# Design review of a minibinder against an extensin family protein

The starting design was a 71-residue minibinder that laid two helices across a mostly helical surface of its target, an extensin family protein from Roseobacteraceae. All structures and binding outcomes described here were computed, not measured.

Target sequence: MAALTDLGVTFVTGDPITEAEDRDCGMVNPVTITEIATGVDLEPDATLRCSTALAAARWVADAVGPFSQKLGDRGRLVGLDNGTAYLCRPRADGETSEHAFGNALDIMAFRFERGDPIPVQPRGGDGTIEESFQRAVRSAACLDFTTVLGPGSDPDHRDHLHLDVKWRENGFRICQ

Starting binder sequence: NKALEEIRRKIDEIEIVLGERLDEVGKAEGAGASHAVLEQAKSNFRKAFKVYAKFHERHVELIKEDRRRNQ

Co-folded model of the target and the binder:
């Protein structure tokens, strides 16, 4: 908790979450995040395990924030659009999603003081600033998250970055 | 624009290095390495990432210059 505060995260701790009808869902120490860094909102608010929140906060502090400052005409980063955080739903193949443990966060877009947001979307290699930014923040996420998926990974990830902290034997990471 | 092509090639090359450094982080984690060994692997990734960040900054500058020349 102190590490989140040191990174400028605005959050509320909650009681353990359990699901009476699905014991695989839930988390013991949820945090609900309204700002992922000072002046950077996370909309809608995201409920996550503390370790996942910390990974997201480090990613924003070390990469998203600094790279956003290099864009010029947009001003400061003011928000990230959250697609999904905690969600108690099985995957289609019957396996429990990392979202069901509060281990995953989907990011749909980056918002700025001025100008258009940068949505996460397929990028065609046109060499735009938006493509350069999306590529940079996605690459950086691979240090903080053990699974990074997005446009080009599969059809389900065309419009967001999927970021999770899934533990894998032997330290295997997915960085796509 | 030759400068744009060159910086994009450098970014492609440094991304290969980032992947290699990330593999080293994963190996250290999977082996249960000491805090010092794991932090060294992460530091090596961060060093490569600083180079990537400089190339990204240059890439943005060159895109802006190209837009001005084509006005």
């Amino acid at each position: 908790m102190a590490a989140l505060t040191d990174l400028g995260v605005t959050f509320v701790t909650g009681d353990p979450i359990t699901e009476a009808e699905d014991r695989d869902c839930g988390m013991v120490n949820p945090v609900t995040i309204t700002e992922i860094a000072t002046g950077v909102d996370l909309e809608p608010d995201a409920t996550l395990r503390c370790s996942t929140a910390l990974a997201a906060a480090r990613w924003v502090a070390d990469a998203v924030g600094p790279f956003s400052q290099k864009l010029g005409d947009r001003g400061r980063l003011v928000g990230l659009d959250n697609g999904t955080a905690y969600l108690c739903r099985p995957r289609a193949d019957g396996e429990t999603s990392e979202h069901a443990f509060g281990n995953a966060l989907d990011i749909m877009a980056f918002r700025f003081e001025r100008g258009d947001p940068i949505p996460v979307q397929p990028r065609g290699g046109d060499g735009t600033i938006e493509e350069s930014f999306q590529r940079a923040v996605r690459s950086a996420a691979c240090l903080d998250f053990t699974t990074v998926l997005g446009p080009g990974s599969d059809p389900d990830h065309r419009d967001h970055l999927h970021l999770d902290v899934k533990w894998r034997e032997n330290g295997f990471r997915i960085c796509q | 624009n030759k400068a744009l092509e060159e910086i994009r090639r450098k970014i492609d090359e440094i991304e290969i290095v980032l992947g290699e450094r990330l593999d080293e982080v994963g190996k250290a984690e999977g082996a249960g390495a000491s805090h010092a060994v794991l932090e060294q692997a992460k530091s090596n990734f961060r060093k490569a990432f600083k180079v990537y960040a400089k190339f990204h900054e240059r890439h943005v500058e060159l895109i802006k210059e190209d837009r001005r020349r084509n006005q």

On binder helix 1, D12 and E15 formed salt bridges with target R135, E29 paired with target R173, and L22 rested against target C142, R173 and C175. Helix 2 followed a largely nonpolar strip. Binder F45 and R46 met target L143, binder F49, Y52, A53 and H56 gathered around target F67, and binder V60, I63 and K64 covered target I129.

Each variant carried replacements in the binder and was compared with the parent sequence, meaning the best design at that point.

## 1. G26K+E57P

On a quick pass, G26K+E57P seemed to hurt predicted binding severely. In the parent sequence, G26 on helix 1 grazed the target loop at N170, G171 and R173, while E57 on helix 2 formed a salt bridge with target K70. The variant could not be placed reliably, so its contacts were unknown. Proline may have disrupted the helix, or lysine may have crowded a loop that already carried a positive charge.

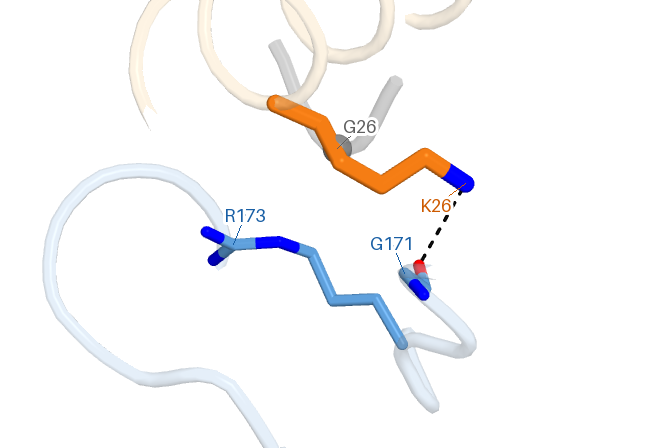
G26K beside target G171 and R173, with the old side chain in gray, the new one in orange and target residues in blue. Each close-up shows one of several predicted models, with close polar atoms joined by dashes; the description keeps to bonds found in a majority of the models.

## 2. R46K+E57R

The predicted outcome of R46K+E57R for engagement of the target was essentially no change. On helix 2, K46 leaned on target L143 as arginine had. R57 gave up the salt bridge to target K70, while binder K64 gained a hydrogen bond to that residue's backbone. Tolerance of a charge reversal suggested that the bridge was dispensable, and the parent sequence stayed.

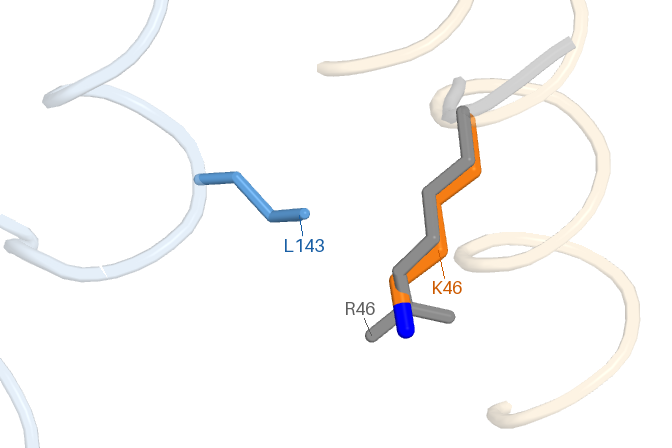
R46K beside target L143.

## 3. L22F+V60L

The computed verdict on L22F+V60L was greatly reduced binding. L22 had fitted against target C142, R173 and C175, and V60, on helix 2, against target I129. Both replacements kept the hydrophobic character but added bulk, which one or both sites may have been unable to accommodate. No dependable model of the complex emerged to test that reading.

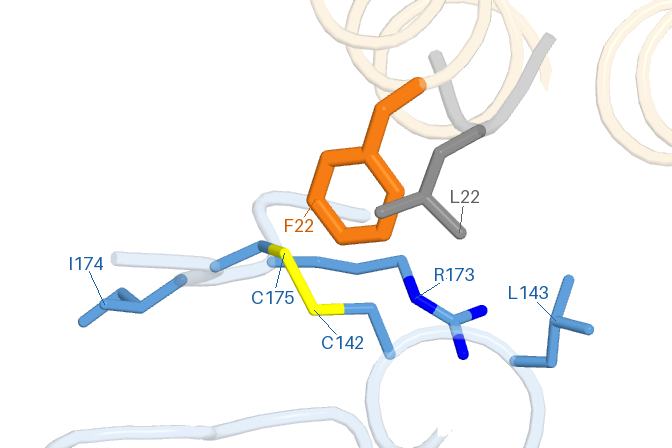
L22F among target C142, L143, R173, I174 and C175.

## 4. L22Q+I63Y

L22Q+I63Y was likely a setback for predicted binding. Q22 still touched target C142 and C175 but no longer R173. Late in helix 2, Y63 reached target T128 as well as I129, while binder K64 came off I129 and binder H56 off target A136. A polar amide may have suited the cysteine patch less well than leucine, although the bulky tyrosine could also have been responsible.

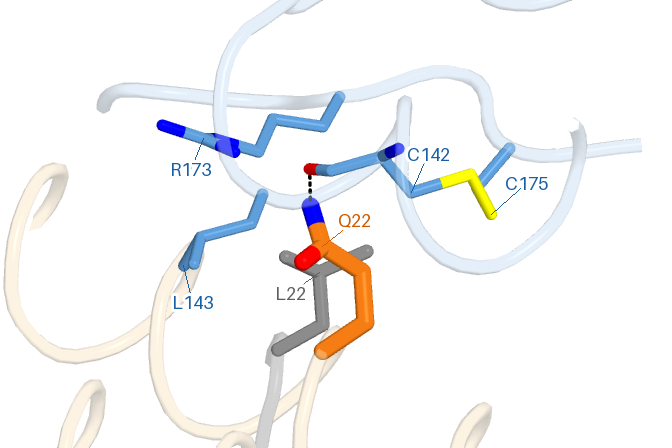
L22Q with target C142, L143, R173 and C175.

## 5. R8Y+L22E

Relative to the parent sequence, R8Y+L22E made the design a poorer predicted binder. Early in helix 1, Y8 exchanged a hydrogen bond to the backbone of target G127 for bonds to target E131 and R135. E22 gained a salt bridge with target R173 but lost target C175. The new polar contacts may not have repaid the cost of stripping water from a carboxylate at a site formerly filled by leucine.

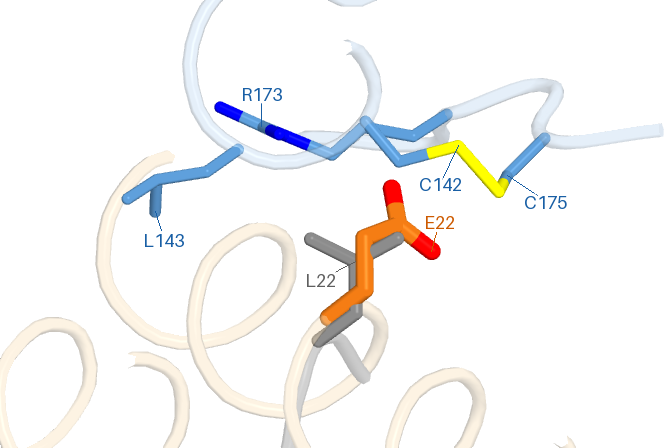
L22E with target C142, L143, R173 and C175.

## 6. I11F+Y52R

At first look, I11F+Y52R appeared to weaken modelled binding. I11 on helix 1 had only brushed target R135, and F11 found no lasting contact. On helix 2, Y52 had lain against target F67 and A136 and hydrogen-bonded to the latter's backbone. R52 kept only the packing on A136 and brought positive charge near target R135, which lost its salt bridge to binder E15. Repulsion and lost aromatic packing were plausible causes.

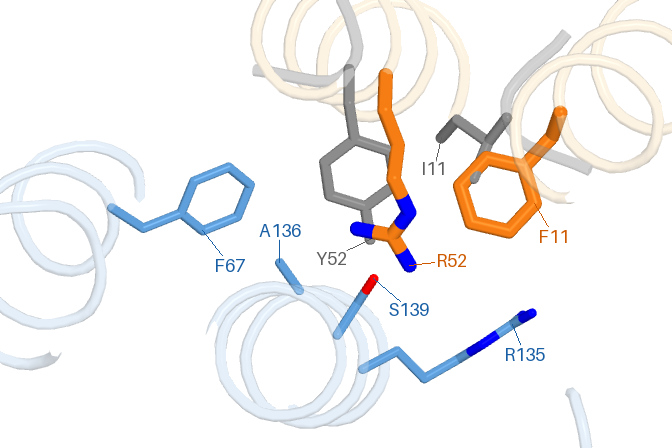
Y52R and I11F with target F67, R135, A136 and S139.

## 7. D12S+F45G

For D12S+F45G, the expected effect on target engagement was a loss. S12 dropped the salt bridge to target R135, and G45 had no side chain to cover target L143. Binder R46 also left L143, while binder L22 picked it up and lost target R173 and C175. Glycine tends to loosen a helix too, so the missing charge, missing ring and added flexibility could each have contributed.

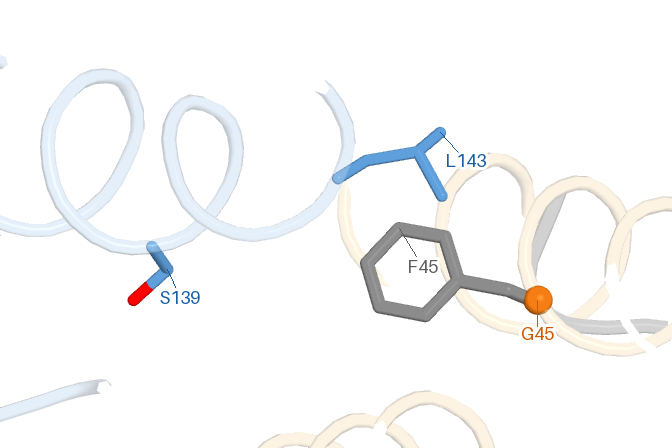
F45G near target S139 and L143.

## 8. Q40K+H56F

The verdict on Q40K+H56F was greatly improved predicted binding, and this variant became the parent sequence. Position 40 on helix 2 had no persistent target contact before or after. H56 had touched target F67, S132 and A136, with a hydrogen bond to S132. F56 gave up that bond but extended the packing to target K70 and F133, and binder K42 gained target L143. A nonpolar ring probably suited this phenylalanine-lined site better, though the two replacements were not tested separately.

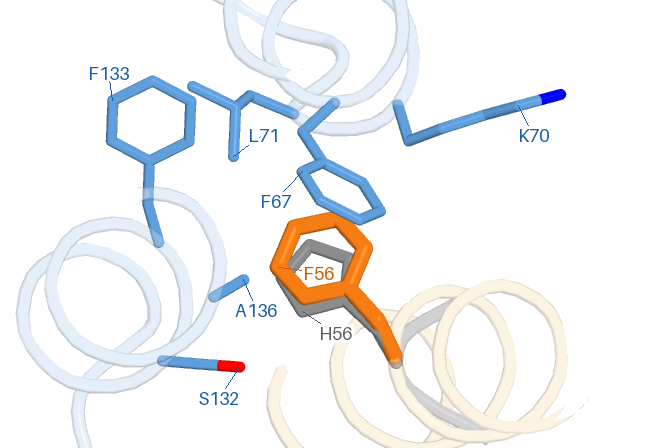
H56F among target F67, K70, L71, S132, F133 and A136.

## 9. I11L+F49Y

I11L+F49Y was likely a wash for predicted binding. L11 made no stable contact. Y49 preserved the packing on target F67 and A140, added target A63 and hydrogen-bonded to the backbone of target A136. Binder K64 also gained a salt bridge with target D73. The added contacts did not explain the flat result, and neither replacement was kept.

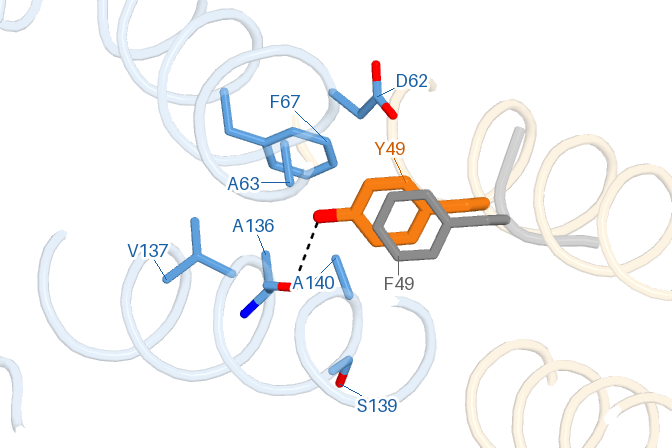
F49Y with surrounding target residues, including A63, F67, A136 and A140.

## 10. V25P+E29L

Compared with the parent sequence, V25P+E29L gave a far poorer predicted binder. On helix 1, V25 had skimmed target L143 and R173, and E29 had paired with R173. Neither new residue held on to the target. Binder L22 lost target C175, binder Y52 lost target F67, and binder K42 sat near the like charge of R173. Changes on both helices suggested a shifted fit, perhaps from a proline kink compounded by the missing salt bridge.

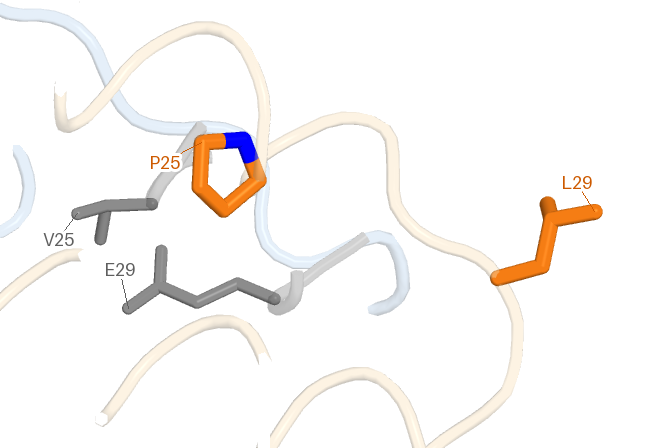
E29L and V25P, with the old binder laid onto the new pose and no target residue near enough to draw.

## 11. L22Y+F56Q

A quick reading of L22Y+F56Q pointed to much weaker predicted binding. Y22 retained leucine's partners and added a hydrogen bond to target R173. Q56, however, contacted only target S132, abandoning F67, K70, F133 and A136, and binder Y52 also slipped off target F67. Losing the ring at position 56 seemed the likelier cause, with a restored hydrogen bond to S132 apparently a poor substitute.

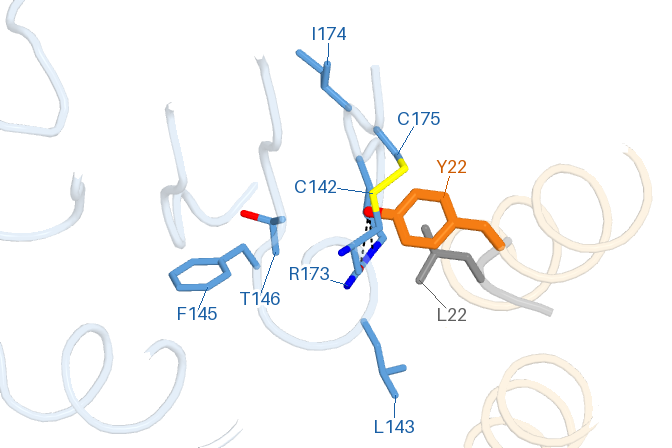
L22Y with nearby target residues, including C142, R173 and C175.

## 12. F49E+K64Y

The outcome of F49E+K64Y for modelled engagement was no real change. E49 stayed on target A140 but lost target F67. Near the end of helix 2, Y64 kept lysine's contacts with target I129 and the L71 backbone, and added a hydrogen bond to target D73. Either both positions were permissive or a gain offset a loss. The parent sequence was retained.

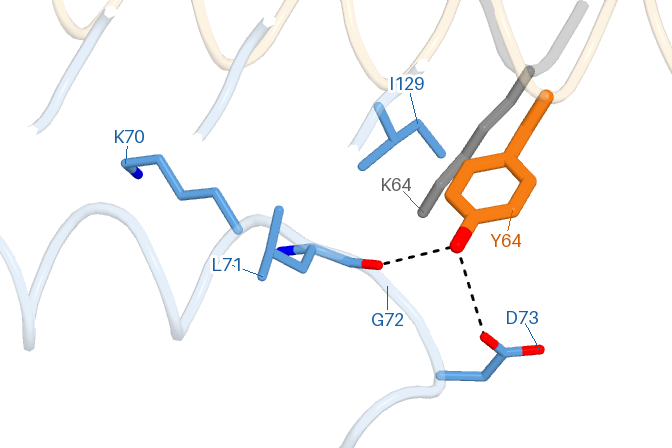
K64Y with target K70, L71, G72, D73 and I129.

## 13. D23Q+F49L

For D23Q+F49L, the computed verdict was improved binding, and both replacements entered the parent sequence. Position 23 on helix 1 had no regular target partner in either form. L49 touched target F67 and A140 as phenylalanine had. Binder F45 gained target A140, and binder R8 and E15 added contacts with target G127 and R135 respectively, while binder F56 lost target A136. The smaller leucine may have let its neighbours settle closer, although an indirect effect of Q23 remained possible.

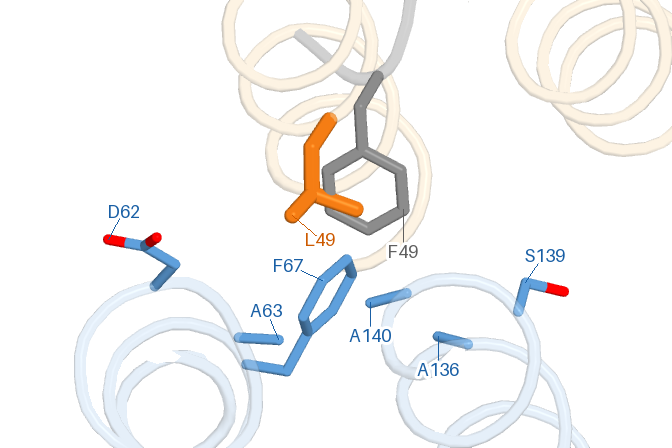
F49L with target D62, A63, F67, A136, S139 and A140.

## 14. E15I+A53W

E15I+A53W was probably an even trade in predicted binding and was not carried forward. I15 still lay against target R135 but lost both the salt bridge to it and a hydrogen bond to target S139. W53 spread from target F67 onto P66 and K70 and bonded to the P66 backbone. There was evidently room for a large ring, whose contacts may have balanced the polar losses.

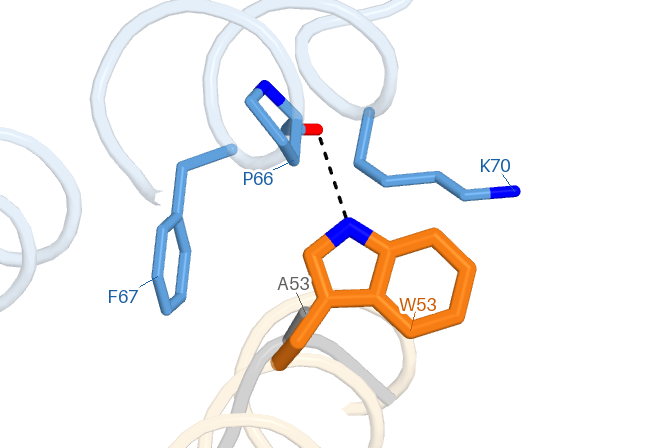
A53W against target P66, F67 and K70.

## 15. R8E+E15Q

Relative to the parent sequence, R8E+E15Q made a roughly equivalent predicted binder. E8 let go of the target G127 backbone. Q15 kept the packing on target R135 and the hydrogen bond to target S139, losing only the salt bridge. Neither original charge appeared essential, perhaps because binder D12 still paired with R135. The parent sequence stood.

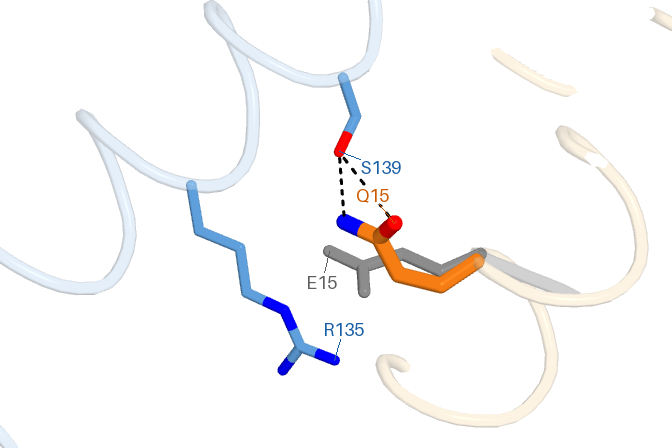
E15Q beside target R135 and S139.

## 16. F56W+E57W

On a quick pass, F56W+E57W seemed to damage computed binding badly. W56 kept all of phenylalanine's partners, added target A136 and hydrogen-bonded to target S132. W57 touched target K70 without the salt bridge. Elsewhere, binder E15 lost its bond to target S139 and binder F45 lost target A140. These contacts did not readily explain so large a drop, but adjacent tryptophans may have been too bulky for the helix to seat well.

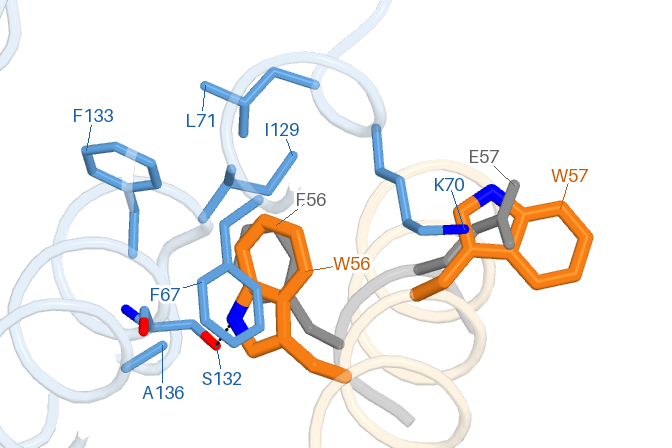
F56W and E57W with target residues including F67, K70, S132, F133 and A136.

## 17. E15A+E57L

The outcome of E15A+E57L for predicted engagement was little or no change, so neither was adopted. A15 kept only a glancing contact with target R135, shedding the salt bridge and the bond to target S139. L57 lay against target K70 without pairing charges, and binder A53 also reached K70. This again suggested that neither glutamate's salt bridge contributed much, as is common for ion pairs exposed to water.

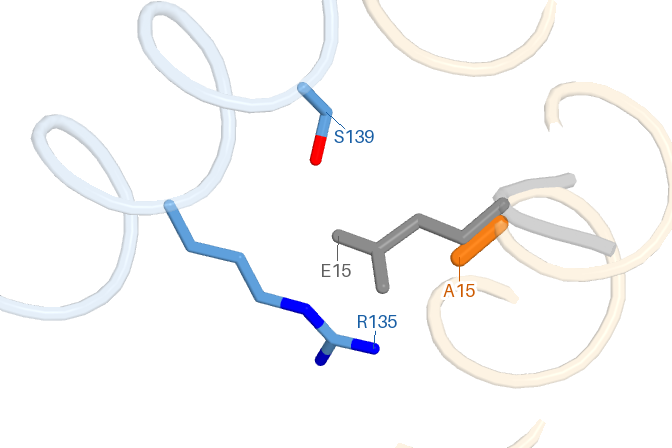
E15A near target R135 and S139.

## The resulting design and what the target favored

Best sequence overall: NKALEEIRRKIDEIEIVLGERLQEVGKAEGAGASHAVLEKAKSNFRKALKVYAKFFERHVELIKEDRRRNQ

This design, variant 13, carried D23Q+Q40K+F49L+H56F. It was predicted to bind far better than the starting design, and its interface was modelled with confidence.

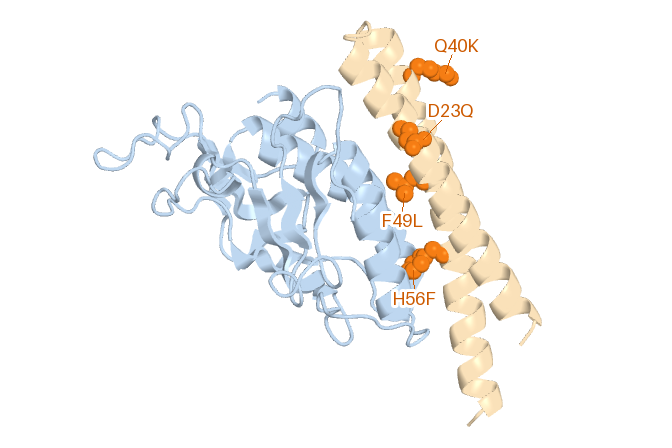
The whole final complex, with the target in pale blue, the binder in pale orange and side chains that differ from the start as orange spheres.

The predictions favored a hydrophobic face on binder helix 2, with phenylalanine at position 56 against target F67 and F133. Variants with glutamine or tryptophan there fared much worse. The best design had leucine at binder position 49, and results supported keeping binder Y52 on target F67 and A136, binder F45 on target L143, and binder V60 and I63 on target I129. On helix 1, they favored L22 at target C142 and C175, since every variant replacing it fell behind, and possibly the acidic binder residues D12 and E29 opposite target R135 and R173. Because replacements came in pairs, these assignments remained inferences.

Binder positions 15, 46, 53 and 64 tolerated change, and position 57 did not need its negative charge. The predictions argued against proline or glycine at helical contact positions, positive charge at binder position 52 beside target R135, and trading well-fitted nonpolar packing at positions 22 and 56 for extra polar bonds.